The target is a 3H domain-containing protein from the Terrabacteria group, and the sequence used here may represent a single domain of it. The binding site spans helical segments, the edge of a strand and the adjoining loops. The binder is a 73-residue minibinder with four helices.

Target sequence: MHRSTVAVRHGTDNETIADELNLIVDLGATVLDVTVEHPLYGELTAKLQVSSRAEVAQFVHKMQELQAEPLSVLTDGYHLHTIEAPTNEVMGAVRDALRQAGYLAE

Starting binder sequence: DEARSYRELLEDIERQFPKIDMKLVRALLFALFFNSDEGLRETIRRVRRLLREYRDDEDGFLAAFVELIREAQ

All structures and effects described here are model predictions, and none has been checked by experiment. Each mutant is compared with the parent sequence, meaning the best design up to that point.

At the start, binder helix 2 provides most of the interface. Its Phe30 lies among target residues including Phe59, Met63 and Leu71, and its Asn35 hydrogen-bonds to the target strand. Binder helices 1 and 3 touch target Leu66, while helix 4 reaches target Tyr41 and Leu44.

Mutating glutamate 2 to aspartate leaves predicted affinity essentially unchanged. Neither side chain makes a persistent target contact from this position in helix 1, and the charge is conserved. The parent sequence is retained.

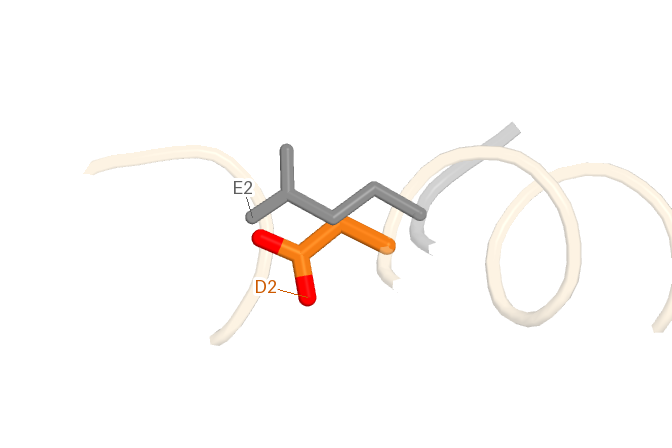
Glutamate 2 to aspartate, with the old side chain in gray and the new one in orange; target residues, blue in the close-ups, are too distant to appear here. Only one of the repeated predictions is pictured each time, with dashes for its possible hydrogen bonds; the description keeps to bonds found in a majority of the models.

With asparagine 35 changed to isoleucine, predicted affinity falls sharply. Asn35, in helix 2, hydrogen-bonds to the backbone of target Thr45 and Lys47 and makes a further bond to Lys47 through its own backbone. Isoleucine rests against Thr45 and Ala46 but forms none of these bonds, and binder Phe30 loses contact with target Ala46, Pro70 and Leu71. The exposed strand backbone probably needs a polar partner. The mutation is discarded.

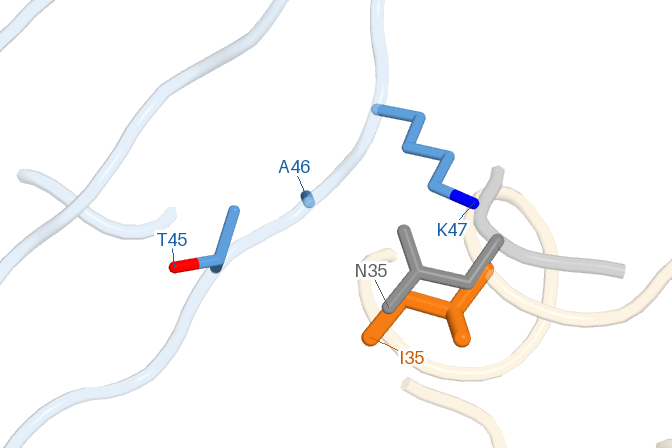
Asparagine 35 to isoleucine, with target Thr45, Ala46 and Lys47.

A mutant combining leucine 10 to tyrosine, phenylalanine 33 to tyrosine and leucine 40 to isoleucine is predicted to bind better. Leu10 in helix 1 has no lasting target contact, whereas Tyr10 hydrogen-bonds to the backbone of target Leu66 and Gln67. Tyr33 in helix 2 keeps the contact with target Lys62 and adds Leu66, which Ile40 in helix 3 touches as leucine did. Binder Arg26 also gains a backbone bond to target Glu69. Fuller engagement around Leu66 plausibly explains the gain, although the individual contributions cannot be separated. This mutant becomes the parent sequence.

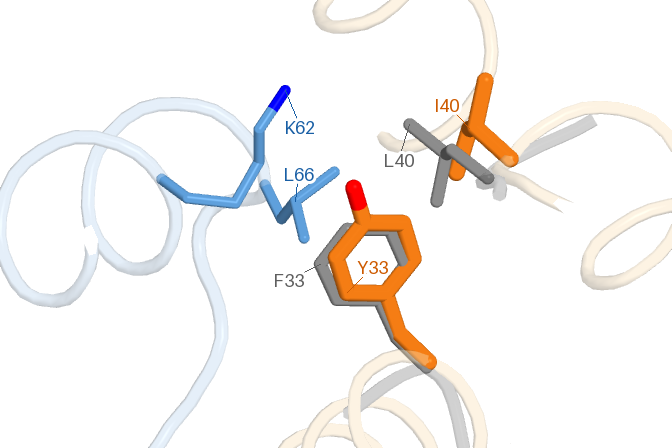
Phenylalanine 33 to tyrosine and leucine 40 to isoleucine, with target Lys62 and Leu66.

Changing glutamate 2 to tyrosine, tyrosine 10 to tryptophan and alanine 31 to glycine gives a mutant predicted to bind much worse. In the current parent sequence, Glu2 forms a salt bridge with target Lys62, though it also lies near the like-charged Glu65; Tyr2 makes no stable contact. Trp10 bonds to target Gln67 but loses the backbone bonds made by tyrosine. Gly31 gives up the contact with target Leu71 and may destabilize helix 2. Any of these could contribute, and none is kept.

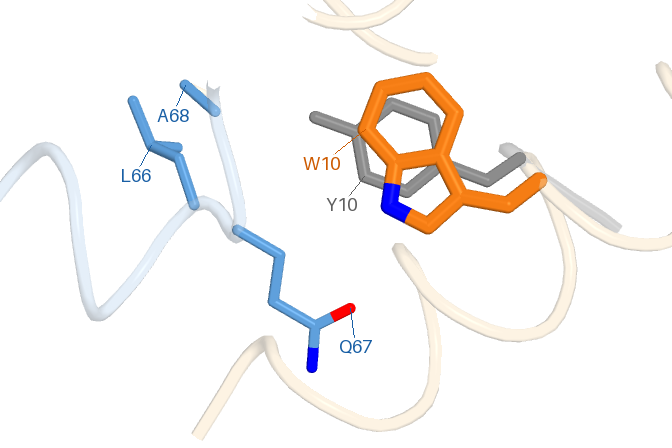
Tyrosine 10 to tryptophan, with target Leu66, Gln67 and Ala68.

Predicted affinity falls when phenylalanine 30 is mutated to tyrosine. The ring still meets target Ala46, Phe59, Met63, Pro70 and Leu71 but no longer touches Val34 or Glu69, and binder Ala31 loses target Leu71. The added hydroxyl finds no hydrogen-bond partner on the target and is probably unwelcome in this largely nonpolar pocket. Phe30 stays.

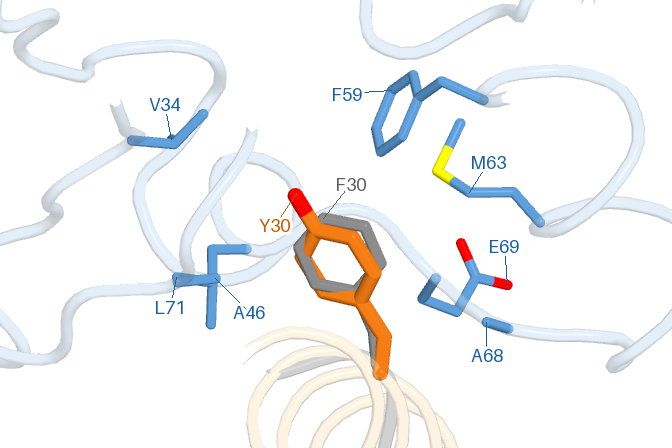
Phenylalanine 30 to tyrosine, with target residues including Ala46, Phe59, Met63 and Leu71.

The valine 66 to phenylalanine mutant is predicted to bind worse. Both side chains reach from helix 4 to target Tyr41 and Leu44. Binder Ile69 gains a contact with Leu44, but the backbone bond from binder Asn35 to target Lys47 disappears. The larger ring may shift the binder against the strand, and valine is retained.

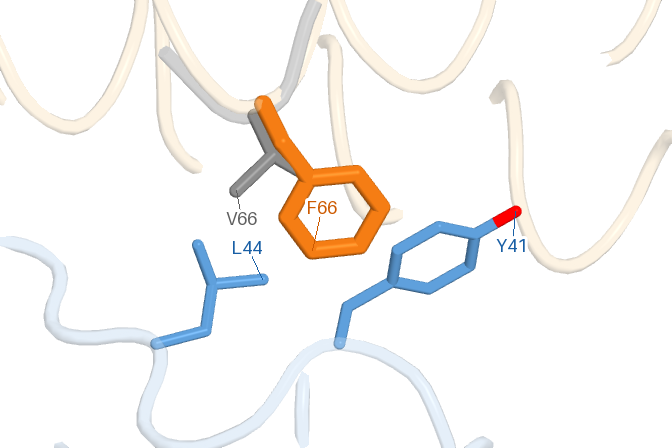
Valine 66 to phenylalanine, with target Tyr41 and Leu44.

Together, leucine 24 to methionine, arginine 26 to leucine and isoleucine 40 to valine lower predicted affinity. In helix 2, Met24 adds target His38 and Tyr41 to the existing Leu74 contact, but Leu26 lacks the bonds that Arg26 makes to the backbone of target Gln67 and Glu69. The shorter Val40 no longer reaches target Leu66. Binder Tyr10 also loses target Gln67, and binder Asn35 loses its own backbone bond to target Lys47. These combined losses apparently outweigh the new contacts, and the parent sequence stands.

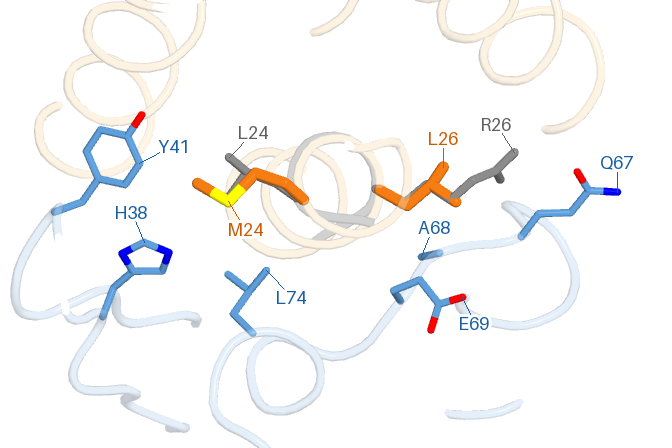
Arginine 26 to leucine and leucine 24 to methionine, with target His38, Tyr41, Gln67, Ala68, Glu69 and Leu74.

Mutation of tyrosine 6 to alanine raises predicted affinity. Alanine preserves the contact with target Leu66 despite its size, and binder Ala3 gains a backbone hydrogen bond to target Gln67. Removing the ring may let helix 1 settle more closely against the target. Ala6 is carried forward in the new parent sequence.

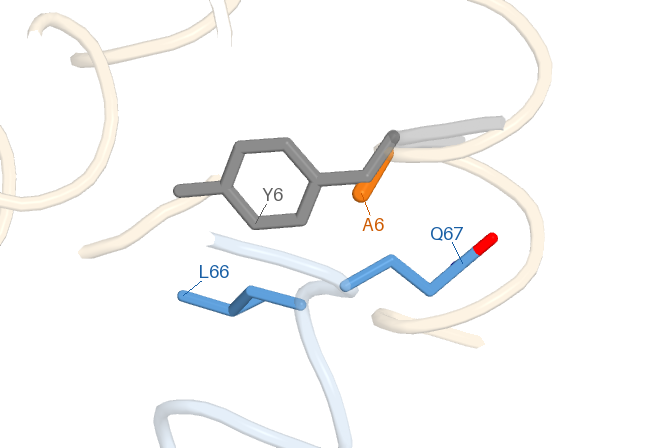
Tyrosine 6 to alanine, with target Leu66 and Gln67.

A mutant carrying leucine 28 to glutamine, phenylalanine 34 to valine and glutamine 73 to histidine is predicted to bind about as well as the parent sequence. In helix 2, position 28 loses only a marginal contact with target Leu44, while Val34 trades target Phe59 and Lys62 for Ala46. The C-terminal His73 sits more firmly against target Thr45 and Lys47. Binder Phe30 shifts its contacts toward target Lys62, Leu66 and Ala68. Gains and losses may cancel, and the mutations are not adopted.

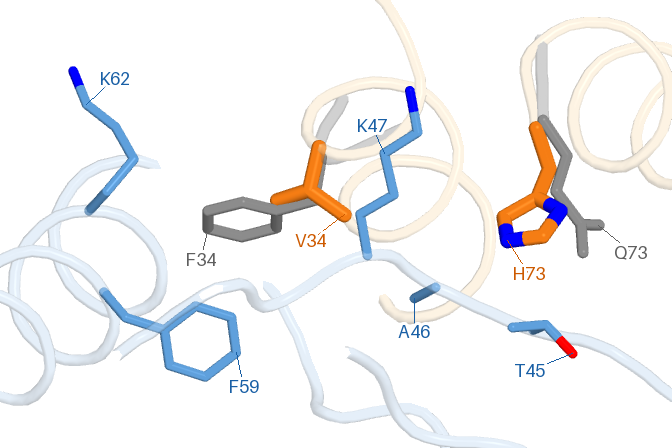
Phenylalanine 34 to valine and glutamine 73 to histidine, with target Thr45, Ala46, Lys47, Phe59 and Lys62.

Predicted affinity drops steeply with leucine 24 to isoleucine, alanine 27 to valine and alanine 31 to leucine, all in helix 2. Ile24 only grazes target Leu74, Val27 keeps the same partners as alanine, and Leu31 adds target Leu44 and Ala46 to Leu71. Binder Arg26 loses its backbone bond to target Glu69. Extra bulk at positions 27 and 31 may crowd a closely fitting face, and the two β-branched residues suit a helix less well, but no single cause is isolated. All three are discarded.

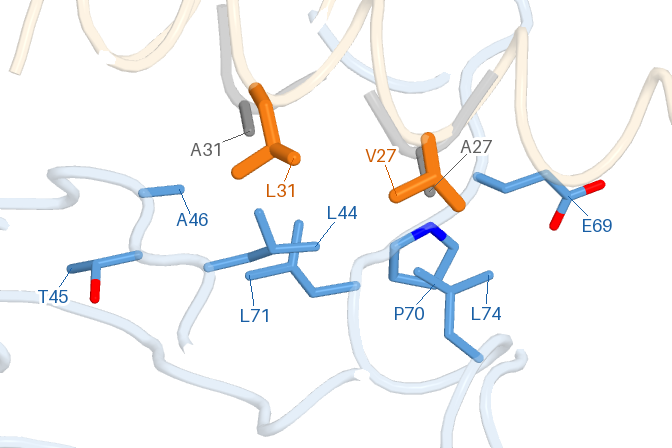
Alanine 27 to valine and alanine 31 to leucine, with target residues including Leu44, Ala46, Glu69, Leu71 and Leu74.

Arginine 41 to lysine has no appreciable effect on predicted affinity. This helix 3 position keeps its positive charge and does not engage the target with either residue. Binder Phe30 loses its contact with target Val34 at no evident cost. Arginine is kept.

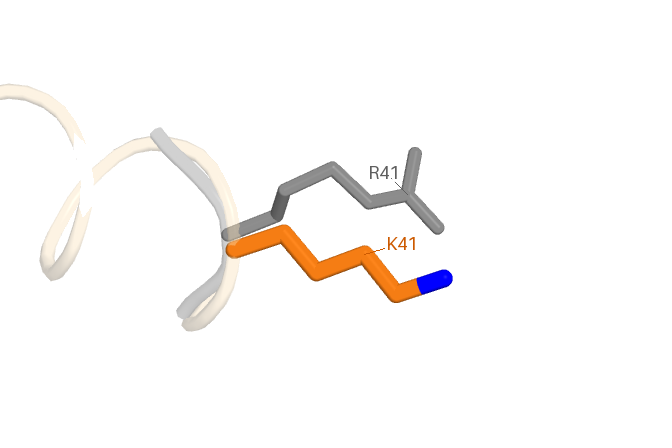
Arginine 41 to lysine, with no target residue near enough to be shown.

With phenylalanine 34 mutated to leucine, the design is predicted to bind better. Leu34 gives up target Lys62 but retains Phe59 and adds Ala46. Binder Phe30 exchanges target Val34 and Glu69 for Lys62, Leu66 and Ala68, and binder Tyr10 loses its bond to the target Gln67 backbone. The same rearrangement occurs in the Val34-containing mutant, so it is unlikely to explain the gain alone. Leucine may fit best because it spans both Ala46 and Phe59, whereas phenylalanine and valine each reach only one of them. This mutant becomes the parent sequence.

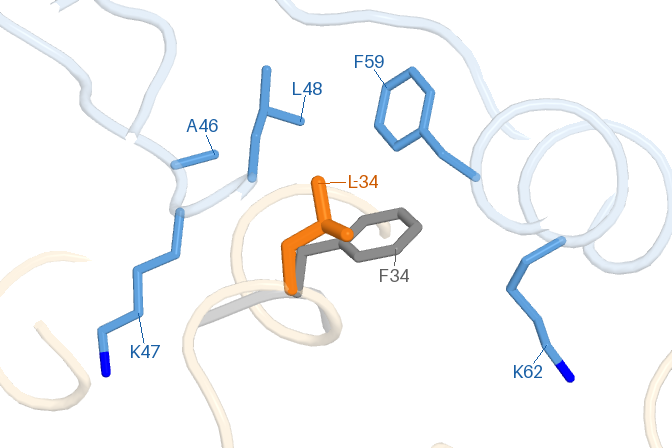
Phenylalanine 34 to leucine, with target Ala46, Lys47, Leu48, Phe59 and Lys62.

The combination of alanine 3 to leucine, leucine 24 to glutamine and leucine 28 to lysine is predicted to bind worse. Leu3 touches target Gln67 but loses the backbone bond to it, along with the Glu65 contact. Gln24 places a polar amide against the nonpolar target Leu74, and Lys28 meets target Tyr41 instead of brushing Leu44. The changes at positions 3 and 24 are both plausible liabilities, though neither is tested alone. The parent sequence is unchanged.

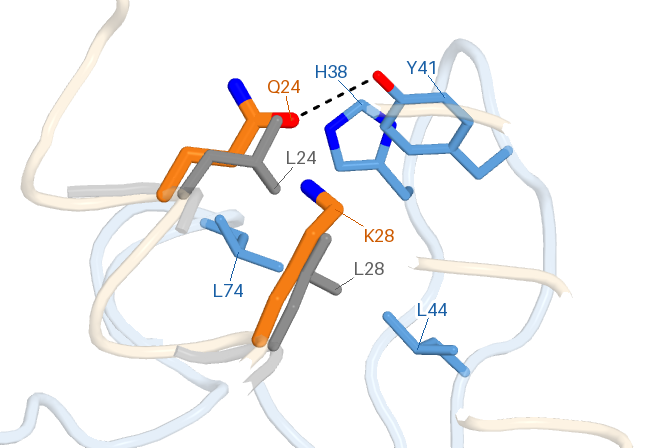
Leucine 24 to glutamine and leucine 28 to lysine, with target His38, Tyr41, Leu44 and Leu74.

Predicted affinity holds roughly steady when arginine 70 is changed to valine. Arg70 in helix 4 hydrogen-bonds to the backbone of target Tyr41 and Glu43, whereas valine only skims Leu44. Binder Asn35 also loses its own backbone bond to target Lys47, and binder Val66 loses target Leu44. A new bond from binder Gln73 to the target Thr45 backbone may compensate, but the contacts do not fully explain the tolerance. Arg70 remains.

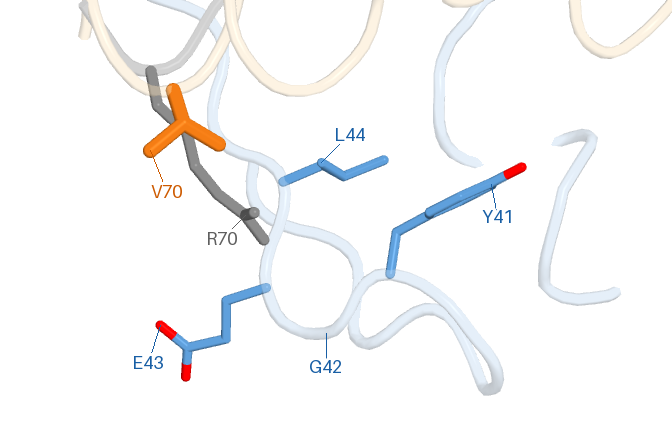
Arginine 70 to valine, with target Tyr41, Gly42, Glu43 and Leu44.

The arginine 26 to lysine mutant shows little change in predicted affinity. Lysine loses the hydrogen bond to the target Gln67 backbone but still lies along Ala68 and Glu69. That bond therefore seems dispensable, at least when a long, positively charged side chain remains beside the glutamate. The mutation is not carried forward.

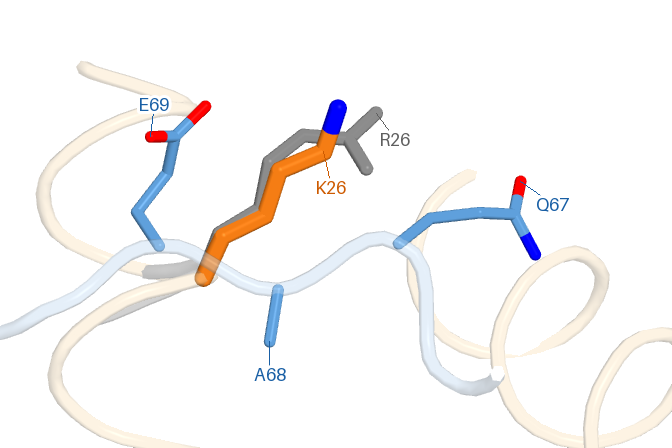
Arginine 26 to lysine, with target Gln67, Ala68 and Glu69.

Mutating arginine 7 to leucine makes no real difference to predicted affinity. Both residues make only glancing contact from helix 1 with target Gln67. Binder Ala3 loses its backbone bond to Gln67, which suggests that this bond alone does not account for the benefit of Ala6. The parent sequence is retained.

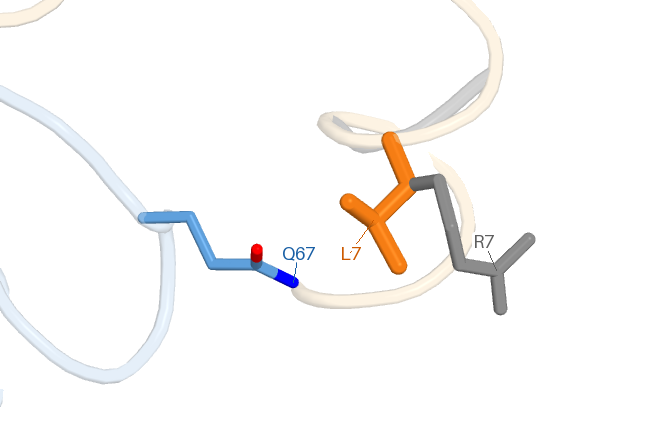
Arginine 7 to leucine, with target Gln67.

The best design overall carries tyrosine 6 to alanine, leucine 10 to tyrosine, phenylalanine 33 to tyrosine, phenylalanine 34 to leucine and leucine 40 to isoleucine. It is predicted to bind much better than the starting binder, and its interface is modelled with confidence.

Final binder sequence: DEARSARELYEDIERQFPKIDMKLVRALLFALYLNSDEGIRETIRRVRRLLREYRDDEDGFLAAFVELIREAQ

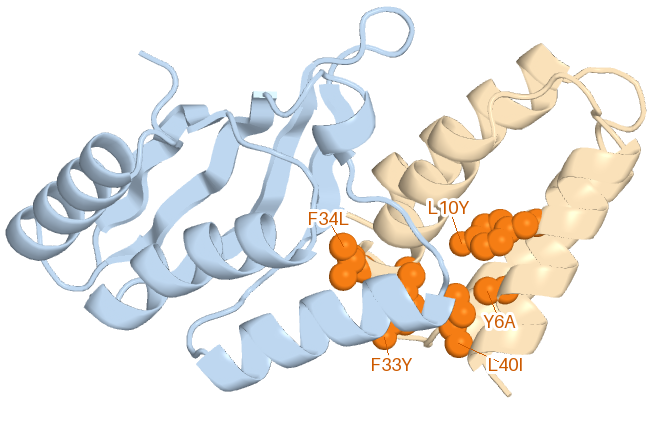
The final complex, with the target in pale blue, the binder in pale orange and the side chains that differ from the start as orange spheres.

The predictions favor a binder whose helix 2 combines a nonpolar center with a polar anchor. Phe30 sits against target Phe59 and Met63, Leu34 spans target Ala46 and Phe59, and Asn35 satisfies the backbone of target Thr45 and Lys47. Around target Leu66, they favor a small residue at binder position 6 and, as a group, Tyr10, Tyr33 and Ile40. Alanines at binder positions 3, 27 and 31 and leucine at 24 are the safer choices, although their replacements are tested only in combination. Binder position 26 accepts arginine or lysine, and positions 7, 41 and 70, like position 2 in the starting design, tolerate the single mutations tried. The changes to avoid in the binder are a nonpolar replacement for Asn35, a hydroxyl on the ring at position 30, an aromatic ring at position 66 and, less certainly, added bulk at positions 27 and 31.